Target, the C-type lectin lectoxin-Thr1 from Anolis: MDRFLSCTLGFVMVGLSLQGRTKQDAAVKSCPPELLSYRKDCYKFFSFKVSWIEAEKICQDYMPGAHLTSVDSFAEMSEIDTYVLDNYNYFENVWIGLYRVGKNKSIPAEKIKWFWSDGSSSRYRYWDEGEPNNKNYRENCVELLHDTGFRYWNDEDCDSKRRFLCKYKL

Starting design, an 84-residue minibinder: MSIEEELDLGDGIVAFIEYSKNSLMVPIEDELTDAHGLFTFTDVKAENITVKDNFFEYRSDDNLVRLRLDKDTGEPEIIIKSLQ

This is the structural model for those sequences.
Amino acid sequence: MDRFLSCTLGFVMVGLSLQGRTKQDAAVKSCPPELLSYRKDCYKFFSFKVSWIEAEKICQDYMPGAHLTSVDSFAEMSEIDTYVLDNYNYFENVWIGLYRVGKNKSIPAEKIKWFWSDGSSSRYRYWDEGEPNNKNYRENCVELLHDTGFRYWNDEDCDSKRRFLCKYKL
Amino acid sequence: MSIEEELDLGDGIVAFIEYSKNSLMVPIEDELTDAHGLFTFTDVKAENITVKDNFFEYRSDDNLVRLRLDKDTGEPEIIIKSLQ
């Protein structure tokens, strides 16, 4: 019957870019001044603390196509860590969009399958020394570490309350 | 109450169900193309969730999520929509 409901991959249409594309063709858009702008993306920091899943929902509610941020390159990571450190150094870690699911808690760290909440296929990673360690076999979400200047990553219990960074495409 | 399930929906499509503390996470992956997406819901009451043999449904006033392998057609059934 309805062909676009048969597969979520055609459904990377959940809040994805569909409604904003024609308007971008009509006018050049820029990020709001308080947001980080890098290439075609805008980044919004939220300073209140929530669980990872709450943070992801807040991102999605903030702007169509927004999610907890993915990171595709060292250049992007450098823009992010500088932005957060210079403007929002609250001495608390920050959620990003990397997560894992599942029952594979004893698998070696290099064989763990990680997903970006925005559907990015990026394989870029910047784990802190000894990470991911999956402490207590409960650390399924990923945060930027404040004591590394928000550059290095740690796996963390998704129920932990953290500040967070959203990303959306212009 | 908590739920951790993995559903094989056919055609290389796998869905994961992660429910705890009234939060529901539904990652969906196409293993053939490596494409994936994530659906999240908060304030989810356990009474609104049905999980059984390779079938998942979440229904609230605002949302319907239904995931299964349709045994009659052999194809994935993936319904994710707002009811408002």

The site on the target combined a helical face (Trp52, Ile53, Lys57) with loops carrying Tyr99, Val101, Lys113, Phe115 and Asp159. The binder met it mainly through strands 2 to 4. All structures and binding effects described here came from prediction, not from laboratory measurement.

The first candidate, p.Thr40Ala, left the binder's predicted hold on the target tighter than in the starting design. This strand 4 position touched target Ile53 before and after, and the binder shifted. A small nonpolar side chain may have fitted that greasy surface better than a branched one bearing a hydroxyl. This became the working design.

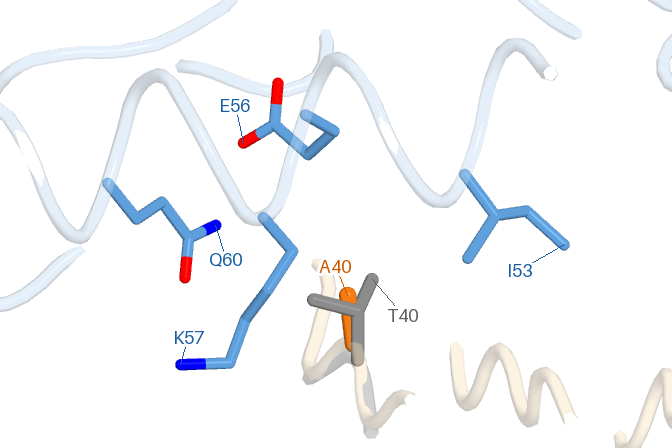
Position 40 with p.Thr40Ala near target Ile53, Glu56 and Lys57, showing the old side chain in gray, the new in orange and the target in blue. Throughout, dashed lines are the polar contacts of just the one model drawn; the text goes by what most predictions agree on, which may be fewer bonds.

The next changes were p.Ser20Lys and p.Ser23Gly. Their predicted effect was a much looser hold, with no reliable binding arrangement. Binder Ser20 had lacked a stable contact, while Ser23 had rested against target Ile53. Glycine removed that side chain and may have destabilized strand 3.

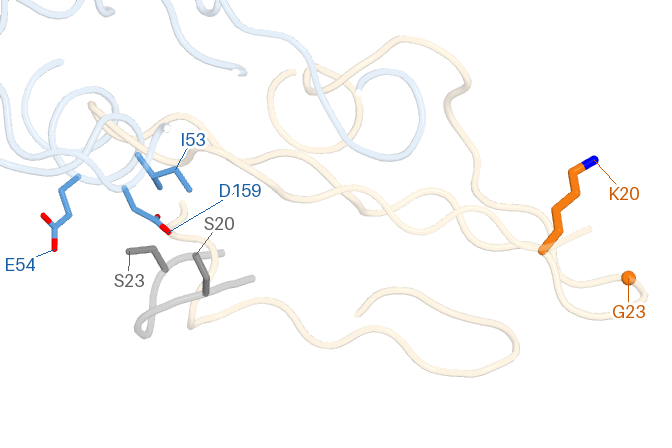
p.Ser20Lys and p.Ser23Gly overlaid on the earlier pose, with target Ile53, Glu54 and Asp159.

Judged against the working design, p.Phe16Tyr with p.Ser20Lys conferred improved predicted binding. On strand 2, Tyr16 kept phenylalanine's contact with target Val101 and added Gly102 and Phe115. Lys20 formed a salt bridge with target Asp159, despite the like charge of target Arg138 nearby. Either could have helped, and lysine's presence here suggested that glycine had caused the previous loss. Both changes were carried forward.

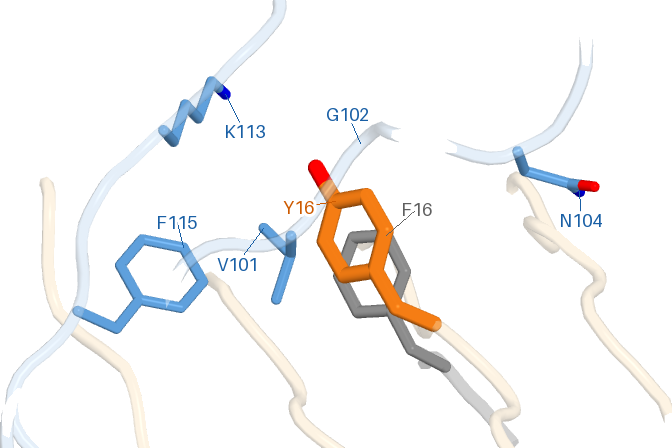
p.Phe16Tyr beside target Val101, Gly102 and Phe115.

Together, p.Gly37Phe and p.Leu38Asn left the modelled hold far looser, and the binder could not be placed with confidence. On strand 4, Gly37 had grazed target Tyr99, and Leu38 had nestled among target Trp52, Glu56, Tyr99 and Ser117. A polar amide probably suited this aromatic patch poorly, though the added ring may also have interfered.

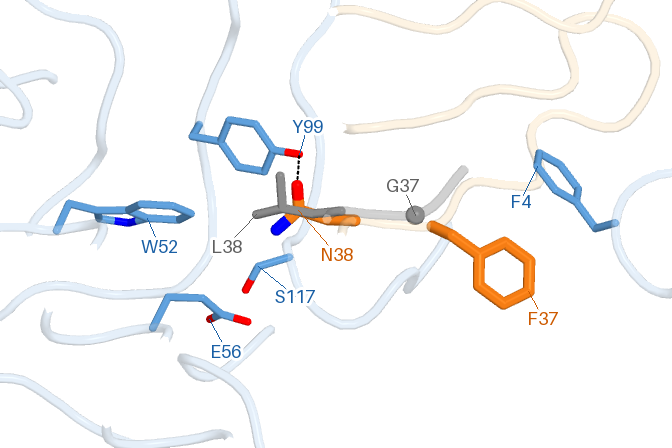
p.Gly37Phe and p.Leu38Asn near target Trp52, Glu56 and Tyr99.

Strand 1 received p.Glu5Asp and p.Glu6Leu. The computed effect was a looser hold. Neither glutamate had engaged the target steadily, nor did Asp5, and Leu6 only brushed target Pro108 and Lys111. The binder moved and its Leu38 left target Glu56, but the contacts offered no clear cause.

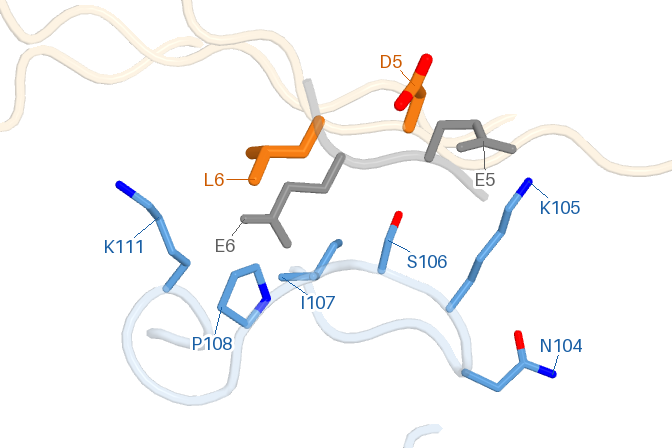
p.Glu5Asp and p.Glu6Leu near target Pro108 and Lys111.

Relative to the working design, p.Asp30Glu with p.Phe39Leu conferred greatly diminished predicted binding. Neither position, on strands 3 and 4, had held a lasting contact, and Leu39 merely skimmed target Leu16. Binder Lys20 lay less snugly against target Asp159, and Leu38 lost Glu56. The phenylalanine may have supported the binder's own fold.

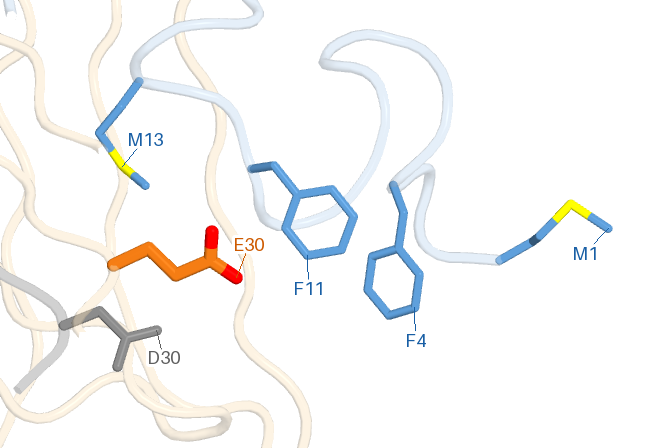
p.Asp30Glu with target Met1, Phe4, Phe11 and Met13.

On its own, p.Leu24Gln left the predicted hold much looser, with no dependable placement. Binder Leu24 had only grazed target Ile53, too little to explain the drop. Strand 3 perhaps needed a hydrophobic residue there for structural support.

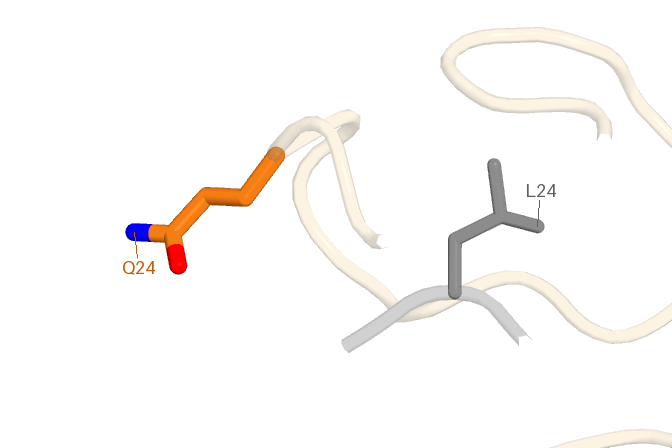
p.Leu24Gln overlaid on the earlier pose, with no target residue close enough to draw.

Another candidate combined p.Glu4Phe and p.Tyr16Phe. The modelled result was a far looser hold. Glu4 on strand 1 had lain against target Asn104, whereas Phe4 made only glancing contact with Lys103 and Asn104. Phe16 retained target Val101 but lost Gly102 and Phe115, and binder Glu31 lost a salt bridge to target Lys113. This was consistent with tyrosine helping at 16, without isolating it.

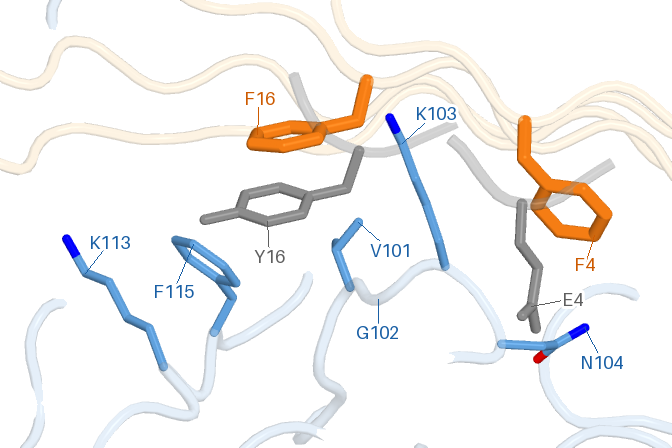
p.Glu4Phe and p.Tyr16Phe near target Val101, Lys103, Asn104 and Phe115.

Against the working design, p.Lys20Arg with p.His36Trp conferred diminished predicted binding. Arg20 kept the salt bridge to target Asp159 but not lysine's close fit. On strand 4, Trp36 preserved histidine's contacts with target Phe115 and Gly119 and its hydrogen bond to the Trp116 backbone, and also reached Ser120. The larger side chains shifted the binder, possibly into a poorer fit despite added contacts.

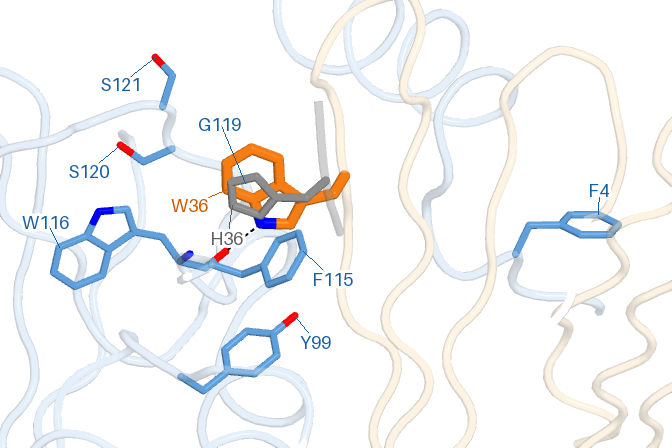
p.His36Trp beside target Phe115, Trp116, Gly119 and Ser120.

Introducing p.Pro27Leu and p.His36Tyr left the computed hold looser. On strand 3, Leu27 kept proline's contact with target Tyr99 but traded Val101 for Phe115. Tyr36 retained histidine's contacts and added a hydrogen bond to the backbone of target Ser120, while binder Met25 lost target Trp52. Again, a bigger ring at 36 accompanied a loss without being tested alone.

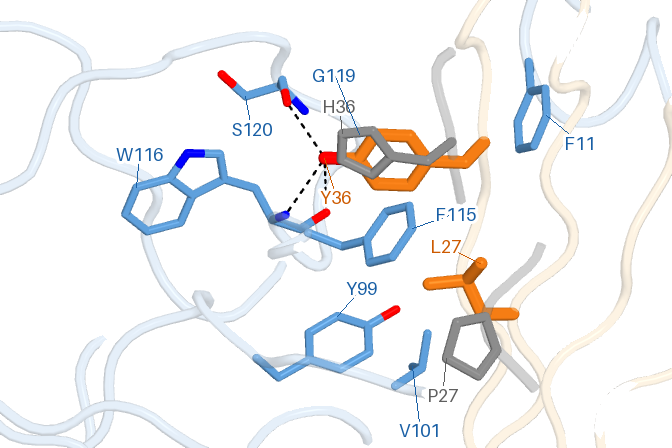
p.Pro27Leu and p.His36Tyr among target Tyr99, Val101, Phe115 and Trp116.

The next change was p.Lys81Arg. The predicted hold was about the same, so it was not kept. Neither basic residue on strand 8 engaged the target consistently. Binder Leu38 lost target Glu56 here too, suggesting that this contact mattered little by itself.

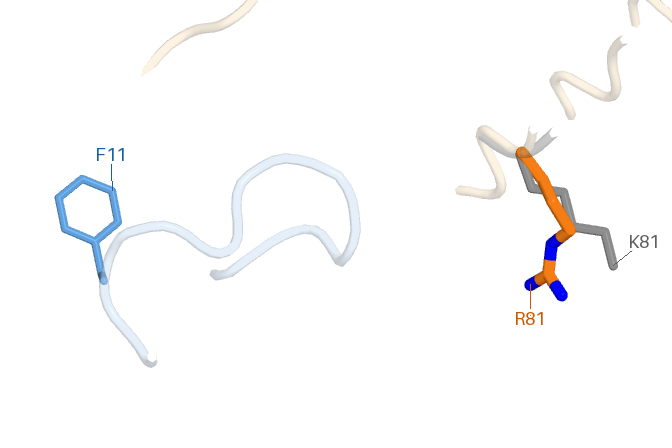
p.Lys81Arg with target Phe11.

Compared with the working design, p.Asp30Asn with p.Lys81Arg conferred essentially no change in predicted binding, and neither was kept. Position 30 stayed out of steady contact, and Arg81 just brushed target Asp2 and Arg3. The binder's negative charge at 30 appeared dispensable.

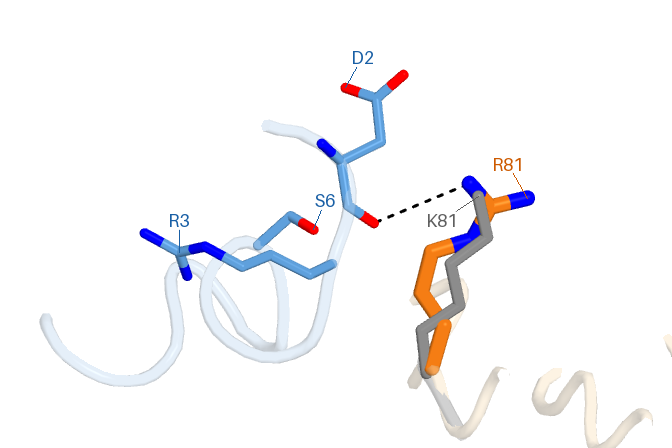
p.Lys81Arg near target Asp2, Arg3 and Ser6, with the old binder overlaid on the new pose.

The pair p.Glu4Trp and p.Ser23Ile left the modelled hold far looser and the binder's position uncertain. The original residues had touched target Asn104 and Ile53, respectively. An aromatic ring may have suited the polar loop badly, or position 23 may have needed serine, since its replacement by something smaller had also accompanied a large loss.

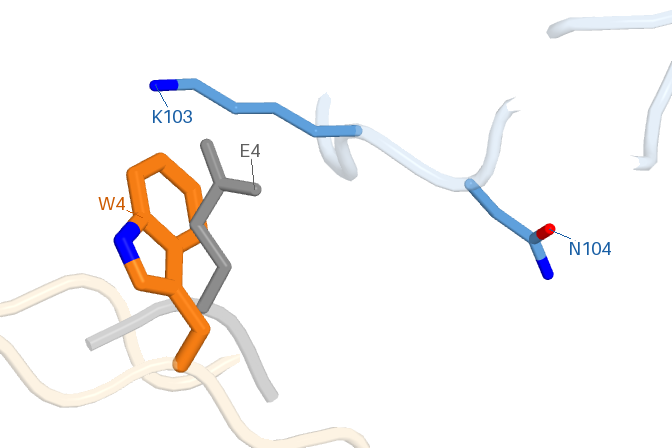
p.Glu4Trp beside target Lys103 and Asn104.

The following candidate carried p.Glu5Ala on strand 1 and p.Thr33Ala in a loop. The predicted effect was a much looser hold. Neither position had a stable target contact before or after. The binder shifted, but the contacts did not account for the decline.

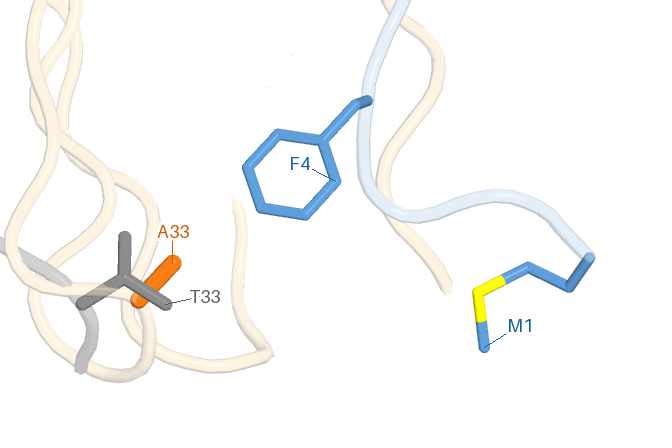
p.Thr33Ala with target Met1 and Phe4.

Judged against the working design, p.Glu31Tyr conferred sharply diminished predicted binding, with no trustworthy arrangement of the complex. This binder loop residue had formed a salt bridge with target Lys113. Uncharged tyrosine could not replace that pairing, and its bulk may have added to the cost.

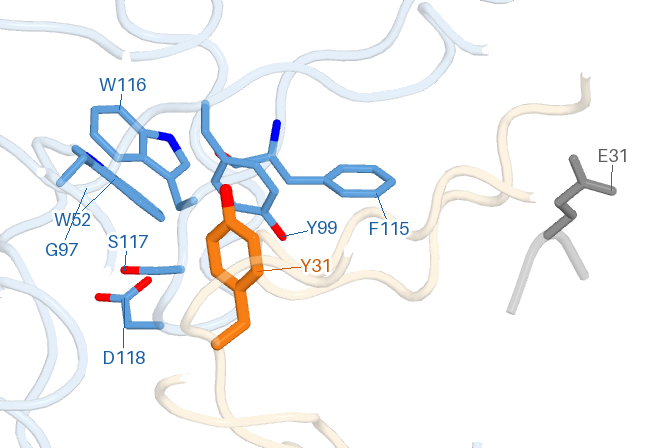
p.Glu31Tyr overlaid on the earlier pose, near target Trp52, Tyr99 and Phe115.

Combining p.Pro27Ile and p.Leu38Asp left the computed hold far looser, without a credible pose. Binder Pro27 had rested on target Tyr99 and Val101. Aspartate at 38 would have put a negative charge beside target Trp52 and the like-charged Glu56, a plausible cause, although isoleucine could have contributed.

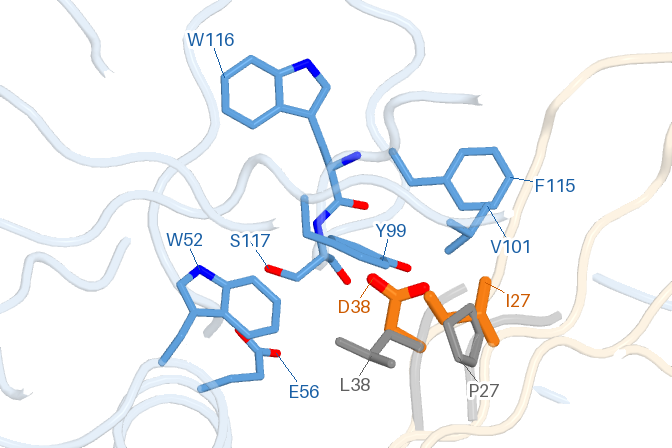
p.Pro27Ile and p.Leu38Asp overlaid on the earlier pose, with target Trp52, Glu56, Tyr99 and Val101.

Strand 3 then received p.Pro27His and p.Ile28Leu. The predicted effect was a much tighter hold. His27 kept proline's contacts with target Tyr99 and Val101, reached Phe115 and hydrogen-bonded to Tyr99, which leucine and isoleucine side chains could not do. Position 28 remained without steady contact, though an indirect contribution was possible. As the binder resettled, its Asp34 paired with target Lys113 and Ala40 gained Glu56 and Lys57, while Ser23 left Ile53 and Met25 left Trp52 and Tyr99. Both changes were kept.

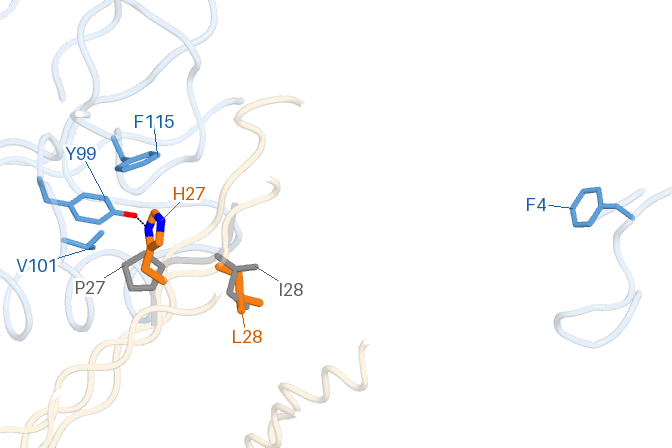
p.Pro27His and p.Ile28Leu near target Tyr99, Val101 and Phe115.

That candidate was the best overall, with a confidently modelled interface and far better predicted binding than the start. It carried p.Phe16Tyr, p.Ser20Lys, p.Pro27His, p.Ile28Leu and p.Thr40Ala.

Final design: MSIEEELDLGDGIVAYIEYKKNSLMVHLEDELTDAHGLFAFTDVKAENITVKDNFFEYRSDDNLVRLRLDKDTGEPEIIIKSLQ

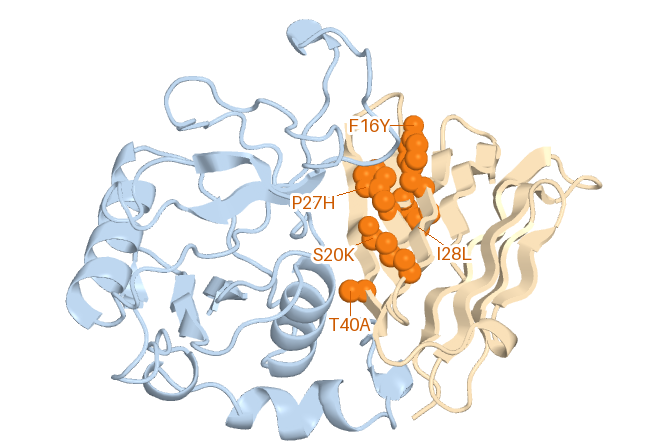
The whole final complex, with the target in pale blue, the binder in pale orange and the changed side chains as orange spheres.

The predictions favored a binder that covered the target's aromatic patch with moderately sized side chains: hydrophobic Leu38 against Trp52 and Tyr99, hydrogen-bonding His27 at Tyr99, and His36 at Phe115 and the Trp116 backbone. They also favored small Ala40 beside target Ile53, which binder Met25 touched too, and Tyr16 over target Val101. Complementary charges lined the edges, with binder Lys20 and Lys21 at target Asp159, and binder Glu29 and Asp34 at target Lys113.

The clearest changes to avoid, each tested alone, were glutamine at binder position 24 and tyrosine at 31, although neither original residue was a steady contact in the final complex. Paired changes also argued, less directly, against polar or acidic residues at 38, larger rings at 36, aromatics at 4, and replacing Glu5, Ser23 or Phe39.